Mutating a nanobody against the toxin RelE

The target is the addiction module toxin RelE from Bdellovibrionales.

Target sequence: MRRIFIYSPLILKRLAEFAEPEDKARQIENELLNNPESGDVVPATGGVRKFRLPDEGRGKGKRGGIRVFFLDLPHVEKIHLLYLLRKGESTDLAADEKKLLRDLVLILKRESKP

Starting nanobody, numbered sequentially along the chain: EVQLVESGGGLVQAGGSLRLSCAASGFTISKYNSYWYRQAPGKEREWVAAIFTWGEITYADSVKGRFTISRDNSKNTVYLQMNSLKPEDTAVYYCNVFLVDGPYGRPSYWGQGTQVTVSS

Predicted starting complex, target first:
């Protein structure tokens, strides 16, 4: 399976806070390539999914337990990486955050038509 | 030949300033998100500052107001201006670049690091 990974500004800011953000990004991308239907659908977002990244990465960095929010658009071979929550933060997005994601999803789906 | 080379480190007294440079060759640095990290002895590497391809800048709380990241596209170089240095800023400073969007396995690059030592 092939995908182009597209990172939102929000998830890039969160990734920058990790000791090894490249390794974290590659871990996320590899999980999604192996299991693109991974995780649960986030209600009221128009197709965003979330999955928990395992805390057993390579022996560096903070212990895992992060939740990754993404939109897979297989017809254009793109995965949009939208946001990330870390251990100890909320277990899900607030209602206003879900609304913002839903609006973004509509834009991304419209821009992905042939 | 792709390289990132940090320079500008050294020994400085508390309260002093240093300017670090991260010069890129073999690729266009402005196409990548650019980061500064630091690692003190016995500690995990920590993020310090980022400048994104679209120009937005972010800092770790510990350096806000004292450090400034910038990019000079004509010199293919990212800088870290460090003011009001404290002994806890002592570390090896690394620059890193990461290609934002793309397929799995796309490249990223690290420099070898430059030592900053702040004496009291």
């Amino acid at each position: 399976m092939r995908r182009i990974f597209i990172y939102s500004p929000l998830i890039l800011k969160r990734l920058a806070e990790f000791a090894e953000p490249e390794d974290k990004a590659r871990q996320i991308e590899n999980e999604l390539l192996n299991n693109p239907e991974s995780g649960d659908v986030v209600p009221a977002t128009g197709g965003v999914r979330k999955f928990r990244l395992p805390d057993e990465g390579r022996g560096k960095g903070k212990r895992g337990g992060i939740r990754v929010f993404f939109l897979d658009l297989p017809h254009v071979e793109k995965i949009h990486l939208l946001y990330l929550l870390r251990k100890g933060e909320s277990t899900d997005l607030a209602a206003d955050e879900k609304k913002l994601l839903r609006d973004l999803v509509l834009i991304l789906k419209r821009e992905s038509k042939p | 030949e792709v390289q990132l080379v940090e320079s500008g480190g050294g020994l400085v007294q508390a309260g002093g300033s240093l300017r670090l440079s991260c010069a890129a060759s073999g690729f266009t640095i402005s196409k990548y998100n650019s980061y500064w990290y630091r690692q003190a002895p016995g500690k995990e590497r920590e993020w310090v500052a980022a400048i994104f391809t679209w120009g937005e800048i972010t800092y770790a709380d510990s350096v806000k107001g004292r450090f400034t990241i910038s990019r000079d596209n004509s010199k293919n170089t990212v800088y870290l201006q460090m003011n009001s240095l404290k002994p806890e800023d002592t570390a090896v400073y690394y620059c890193n670049v990461f290609l934002v969007d793309g397929p799995y396995g796309r490249p990223s690059y690290w420099g070898q690091g430059t030592q900053v030592t702040v004496s009291s």

Nothing here is measured in the lab: all structures and all effects on binding are a model's predictions.

The first variant makes Y35F in the binder's CDR1, where the tyrosine rests against A16 in a target helix. Once this mutation is made, the binder is predicted to grip the target more tightly than the starting design does. F35 keeps the contact with A16, although binder V100 loses touch with target L12. Alanine offers only a methyl group, so a ring without a polar hydroxyl probably suits it better. This variant becomes the parent sequence, the one later variants are built on and compared with.

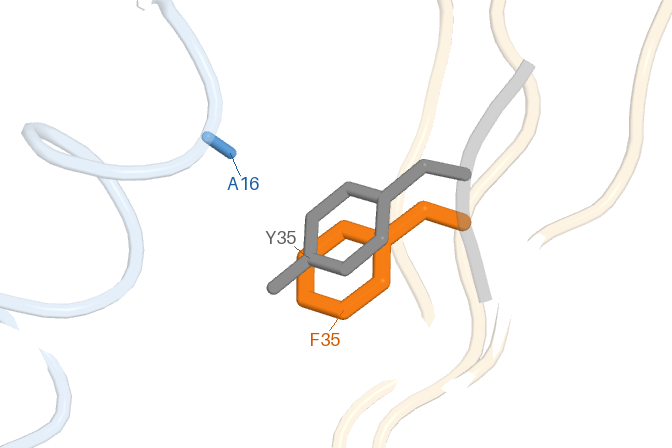
Y35F beside target A16, with the old side chain in gray, the new one in orange and target residues in blue. Here and below, any dashes link polar atoms that lie close in one sampled model; a bond that most other predictions lack is treated as absent in the text.

Next comes F52Y in CDR2, where the phenylalanine lies against target L12 and K13. The predicted verdict is essentially unchanged binding. Y52 touches K13 but not L12, and binder T58 also slips off K13. The site seems to tolerate a hydroxyl without profiting from it, and the parent sequence stays.

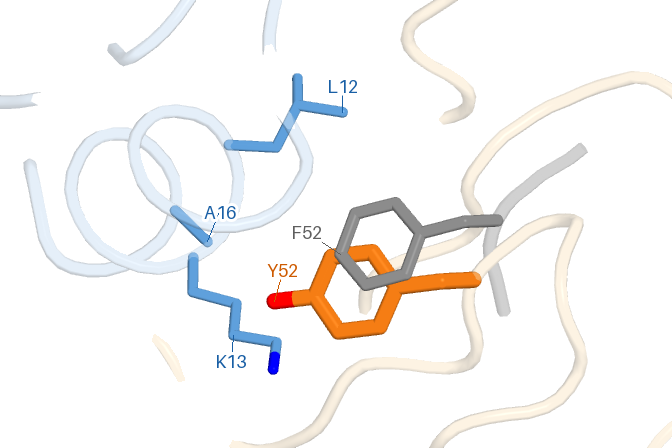
F52Y with target L12, K13 and A16.

Another variant combines F52L with the CDR3 mutations L99I and S108A. F52 covers target L12 and K13, L99 touches L12 and L15, and S108 grazes E22 and R26. Applied together, these yield a far looser predicted binder. The model cannot place it on the target with confidence, so there are no new contacts to read. Reshaping two hydrophobic neighbors of L12 may be costly, but no one mutation can be blamed from this variant.

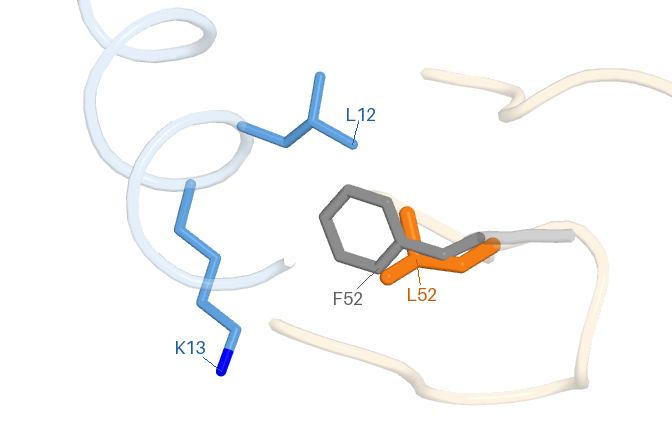
F52L overlaid on the parent's pose, with target L12 and K13.

L99S changes only the CDR3 leucine that meets target L12 and L15. With it, the binder is expected to hold the target more loosely than the parent sequence does. S99 makes no lasting contact, although neighboring V100 picks up target Y7 and L12. A small polar serine probably cannot replace the hydrophobic packing of leucine against leucine. L99 stays.

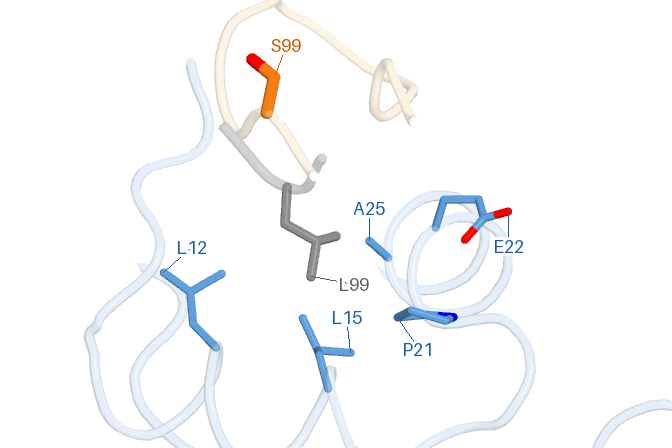
L99S with target L12, L15, P21, E22 and A25.

The next variant carries F35Y, D101R and G102F. F35 sits on target A16, while the other two line a target strand: D101 touches I6 and hydrogen-bonds to the backbone of Y7, and G102 pairs backbone to backbone with F5. The computed verdict is greatly reduced binding, with no reliable placement. A charge reversal and a bulky ring could disturb the strand pairing, but the variant also undoes the helpful Y35F, so the causes are entangled.

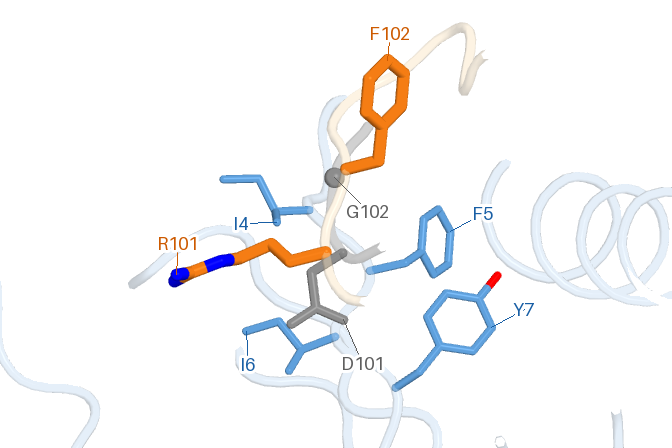
D101R and G102F with target I4, F5, I6 and Y7.

E56S, P103A and S108D come together. E56 in CDR2 forms a salt bridge with target K13, P103 in CDR3 leans on I4, and S108 brushes E22 and R26. The set is predicted to yield a much looser binder, whose position is uncertain. Losing the salt bridge, trimming the proline and placing an acid near the acidic E22 are all plausible costs.

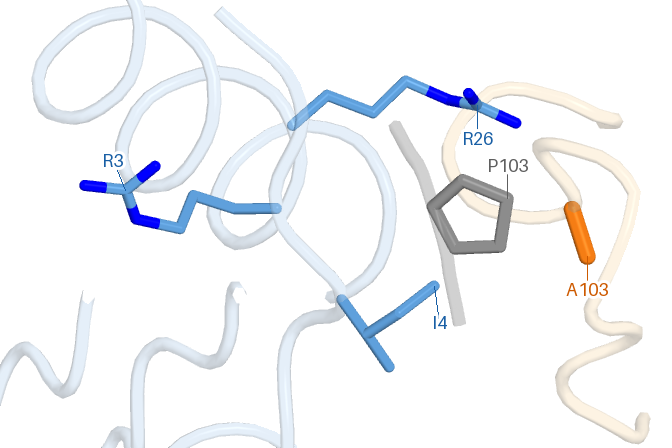
P103A overlaid on the parent's pose, with target R3, I4 and R26.

E56Q, D101H and R106K alter three charged binder residues. E56 pairs with target K13, D101 meets I6 and the backbone of Y7, and R106 in CDR3 forms a salt bridge with E29. Once they are made, the modelled grip is far weaker than that of the parent sequence. No dependable complex emerges. Glutamine removes a charge and lysine lacks arginine's broad hydrogen-bonding tip, so even conservative swaps may matter, though none is tested alone here.

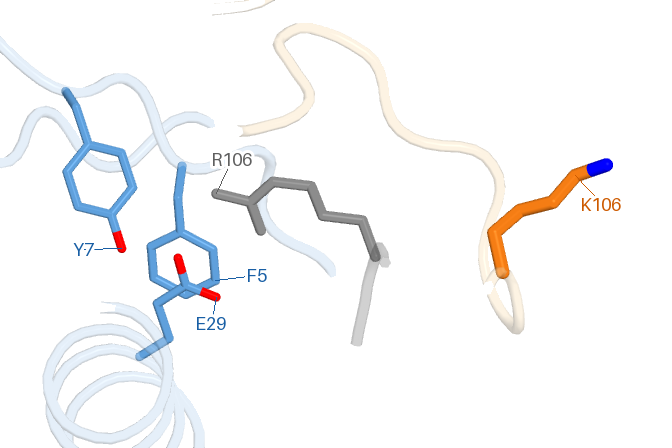
R106K overlaid on the parent's pose, with target F5, Y7 and E29.

The following variant has T58D, D101Y and P103E. T58 in CDR2 touches target K13, D101 contacts I6 and Y7, and P103 contacts I4. The predicted verdict is sharply reduced binding, again without a trustworthy placement. A charged glutamate is a poor match for the hydrophobic I4, but that is only one candidate explanation.

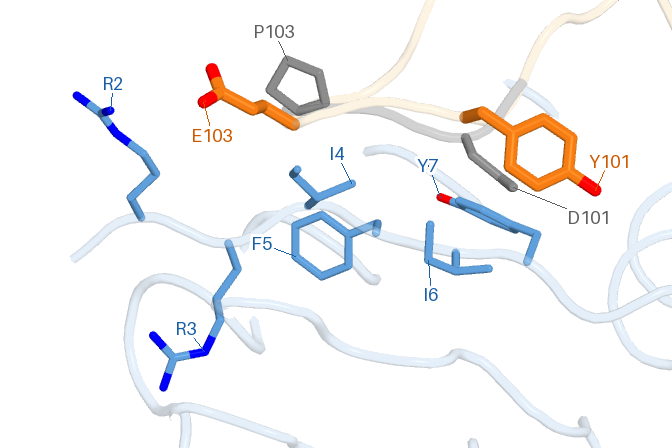
D101Y and P103E with target residues R2 through Y7.

F52L now appears by itself, replacing the ring over target L12 and K13. It yields a far looser predicted binder that the model cannot confidently position. This mutation is thus enough to account for the earlier result with L99I and S108A, though it does not show those two to be harmless. Since tyrosine is tolerated and leucine is not, the site probably needs a broad aromatic face rather than just a hydrophobic side chain.

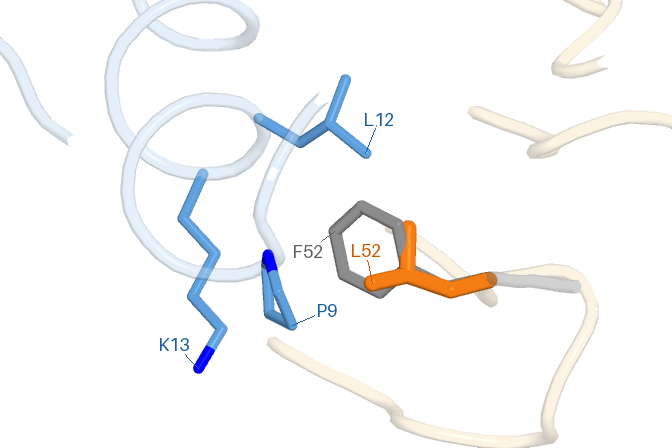
F52L overlaid on the parent's pose, with target P9, L12 and K13.

F35V puts a short, branched side chain in place of the CDR1 ring on target A16. With it, the binder is expected to grip far more loosely. V35 hardly reaches A16 and the binder shifts, so that its W47 leaves A16, its F98 leaves E22 and its D101 no longer lies against I6. Because alanine is so small, the binder probably has to supply the bulk here, as both phenylalanine and tyrosine do.

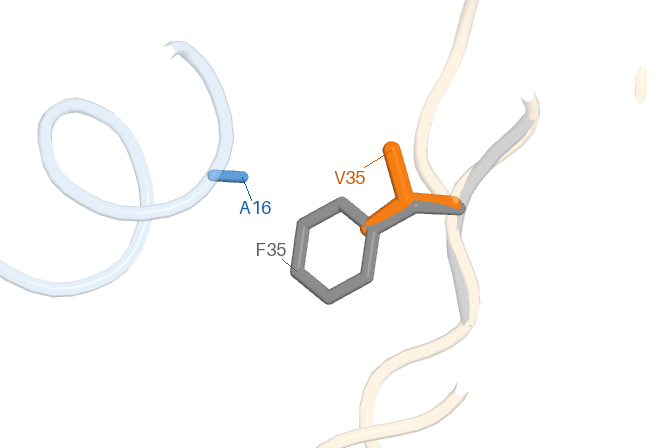
F35V beside target A16, with the old binder overlaid on the new pose.

T58D returns alongside F98L and R106P. T58 touches target K13, F98 in CDR3 covers P21 and E22, and R106 pairs with E29. The computed verdict is much reduced binding, and no clear binding arrangement is found. Proline cannot make the salt bridge and constrains the loop, while leucine offers less surface than phenylalanine; their shares of the loss are unknown.

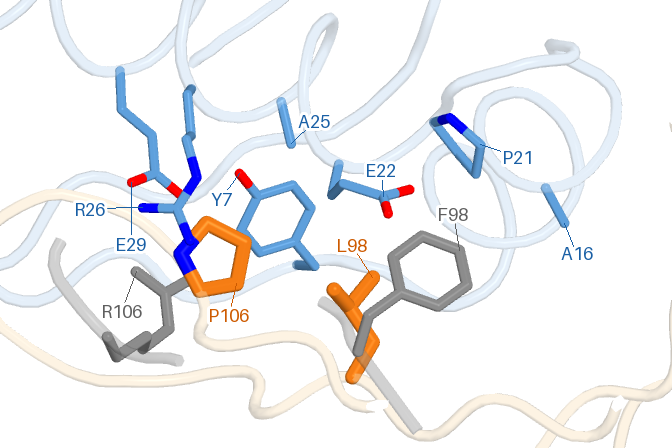
R106P and F98L overlaid on the parent's pose, with target residues including P21, E22 and E29.

F35Y is next combined with G102N and Y104G. F35 touches target A16, G102 pairs with the backbone of F5, and Y104 in CDR3 spreads across R26, E29, N30 and L33. These mutations yield a far looser predicted binder with no settled position. Glycine removes the whole of the tyrosine's broad contact surface, a likely cost, though the other two mutations may contribute.

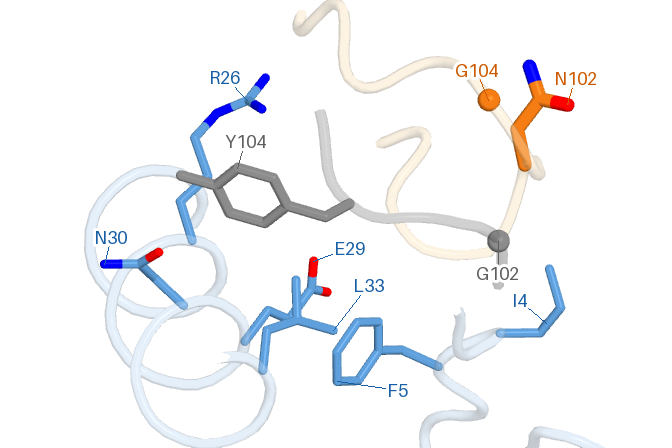
Y104G and G102N overlaid on the parent's pose, with target I4, F5, R26, E29, N30 and L33.

Another variant brings together F52Y, G102P and P107T. F52 lies on target L12 and K13, G102 hydrogen-bonds to the backbone of F5, and P107 in CDR3 only skims R26. Once these are made, the binder is predicted to grip more tightly than the parent sequence does. Y52 keeps both contacts, P102 trades the backbone bond for packing against target I4 and I6, and T107 has no stable partner.

The interface also rearranges elsewhere. Binder R45, in the framework, gains a salt bridge with target E20, E56 adds packing against K13, and F98 reaches L12. Meanwhile T58 leaves K13, and D101 lets go of I6 and Y7. F52Y was neutral alone, which points toward the CDR3 changes, perhaps a rigid, nonpolar proline nestling against two isoleucines, but neither is isolated. All three mutations pass into the new parent sequence.

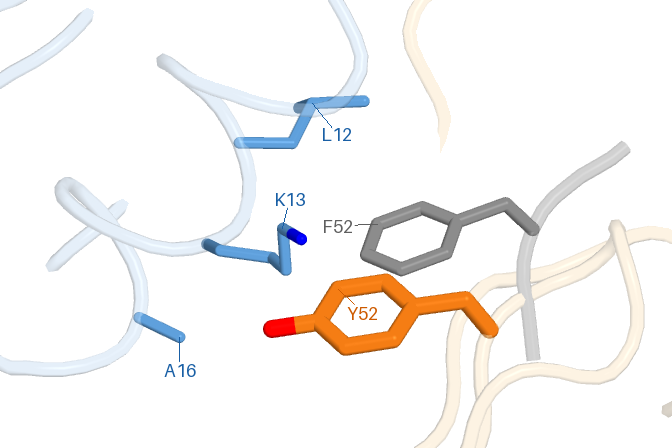
F52Y with target L12, K13 and A16.

F98L is now tried alone, at a CDR3 ring that spans target L12 and E22 in this parent sequence. The predicted verdict is greatly reduced binding, and the model finds no convincing placement. L12 and E22 lie on different helices, and leucine may be too small to bridge them.

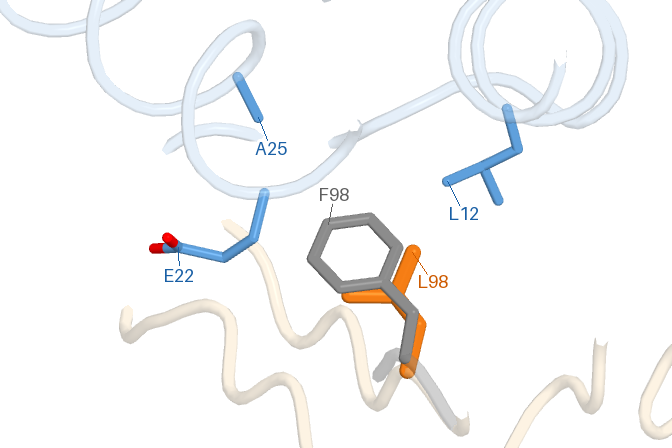
F98L overlaid on the parent's pose, with target L12, E22 and A25.

R106S shortens the CDR3 arginine, which now forms salt bridges with target E22 and E29 and lies along A25, R26 and E29. It yields a much looser predicted binder. S106 only grazes A25 and E29, and binder Y52 loses target L12; a hydrogen bond gained between binder W110 and target E22 does not compensate. This acidic helix face probably calls for both the reach and the positive charge of arginine.

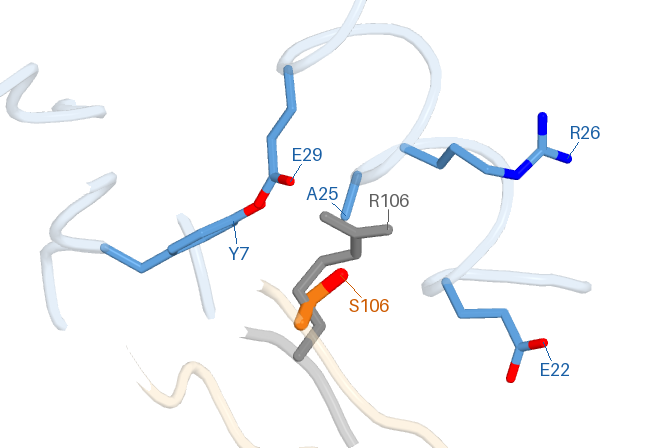
R106S with target Y7, E22, A25, R26 and E29.

F35Y, F98Y and R106H form the next variant. F35 touches target A16, F98 spans L12 and E22, and R106 pairs with E22 and E29. With these in place, the expected grip is far looser, and the complex is not reliably defined. Histidine is shorter than arginine and mostly uncharged, which fits the result with serine, but the two added hydroxyls could also be responsible.

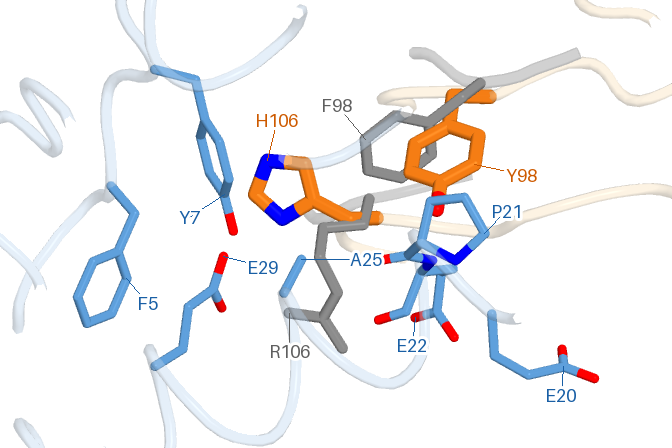
R106H and F98Y overlaid on the parent's pose, with target residues including P21, E22, A25 and E29.

F98V tests a smaller residue in place of the ring between target L12 and E22. The modelled verdict is severely reduced binding. V98 holds no consistent contact, and the binder adopts a different pose. Together with F98L, this suggests that the ring helps set how the nanobody sits, a job that smaller aliphatic side chains cannot do.

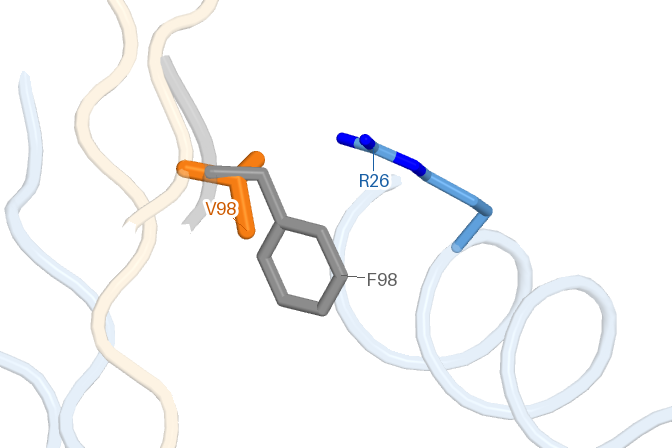
F98V with target R26, the old binder overlaid on the new pose.

P102F replaces the CDR3 proline lying on target I4 and I6. It yields a far looser predicted binder. Yet F102 retains both contacts and adds target K78, while binder R106 merely loses A25, so the contacts do not explain the drop. Glycine and proline both have unusual backbone preferences, and loop shape may matter more here than side-chain surface. P102 stays.

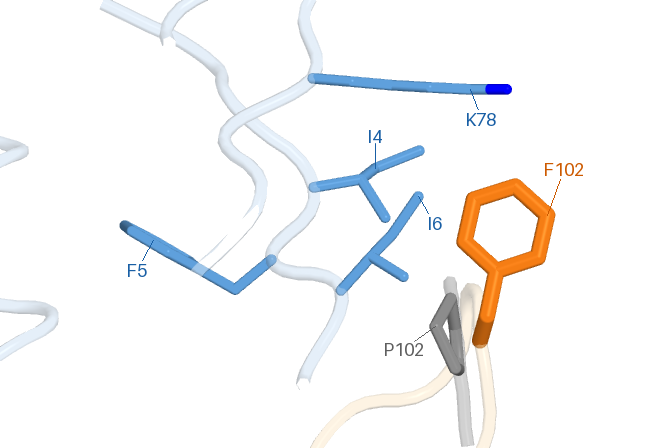
P102F with target I4, F5, I6 and K78.

N96F changes an asparagine at the base of CDR3 that has no regular contact with the target. Once it is made, the binder is predicted to grip more tightly than the parent sequence does. F96 lies against target P21 and E22, and framework W110 gains packing and a hydrogen bond with E22, while binder R106 and S108 give up their hold on that glutamate. The ring probably fills unused space against the proline and the glutamate's carbon chain. The mutation is kept.

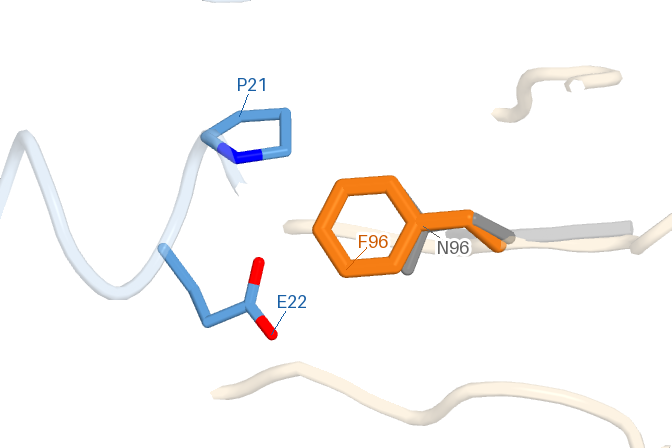
N96F with target P21 and E22.

This variant is the best overall, carrying Y35F, F52Y, N96F, G102P and P107T. Its interface is modelled with confidence, and its predicted binding is far better than that of the starting design.

Final sequence: EVQLVESGGGLVQAGGSLRLSCAASGFTISKYNSFWYRQAPGKEREWVAAIYTWGEITYADSVKGRFTISRDNSKNTVYLQMNSLKPEDTAVYYCFVFLVDPPYGRTSYWGQGTQVTVSS

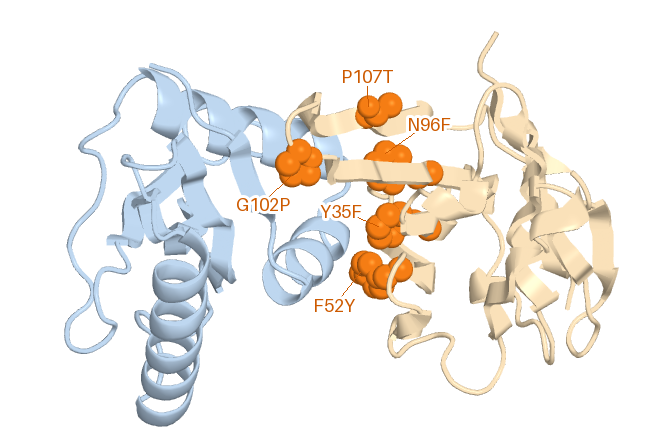
The whole final complex, with the target in pale blue, the binder in pale orange and side chains that differ from the start as orange spheres.

The predictions favor a binder that lays aromatic rings across the two target helices: phenylalanine at binder position 35 on A16, phenylalanine or tyrosine at 52 on L12 and K13, phenylalanine at 98 between L12 and E22, and phenylalanine at 96 on P21 and E22. They prefer leucine to serine at 99, and a compact proline to phenylalanine at 102, against the target strand's I4 and I6. Binder Y37, W47, W54, P103 and W110 add packing, though none is tested alone.

Around these rings, the favored design matches the target's charges, with binder R106 against E29, E56 against K13 and R45 against E20; only R106 has the support of a single mutation. The changes to avoid, by these predictions, are smaller aliphatic residues at 35, 52 or 98, a small polar residue at 99 or 106, and a bulky ring at 102.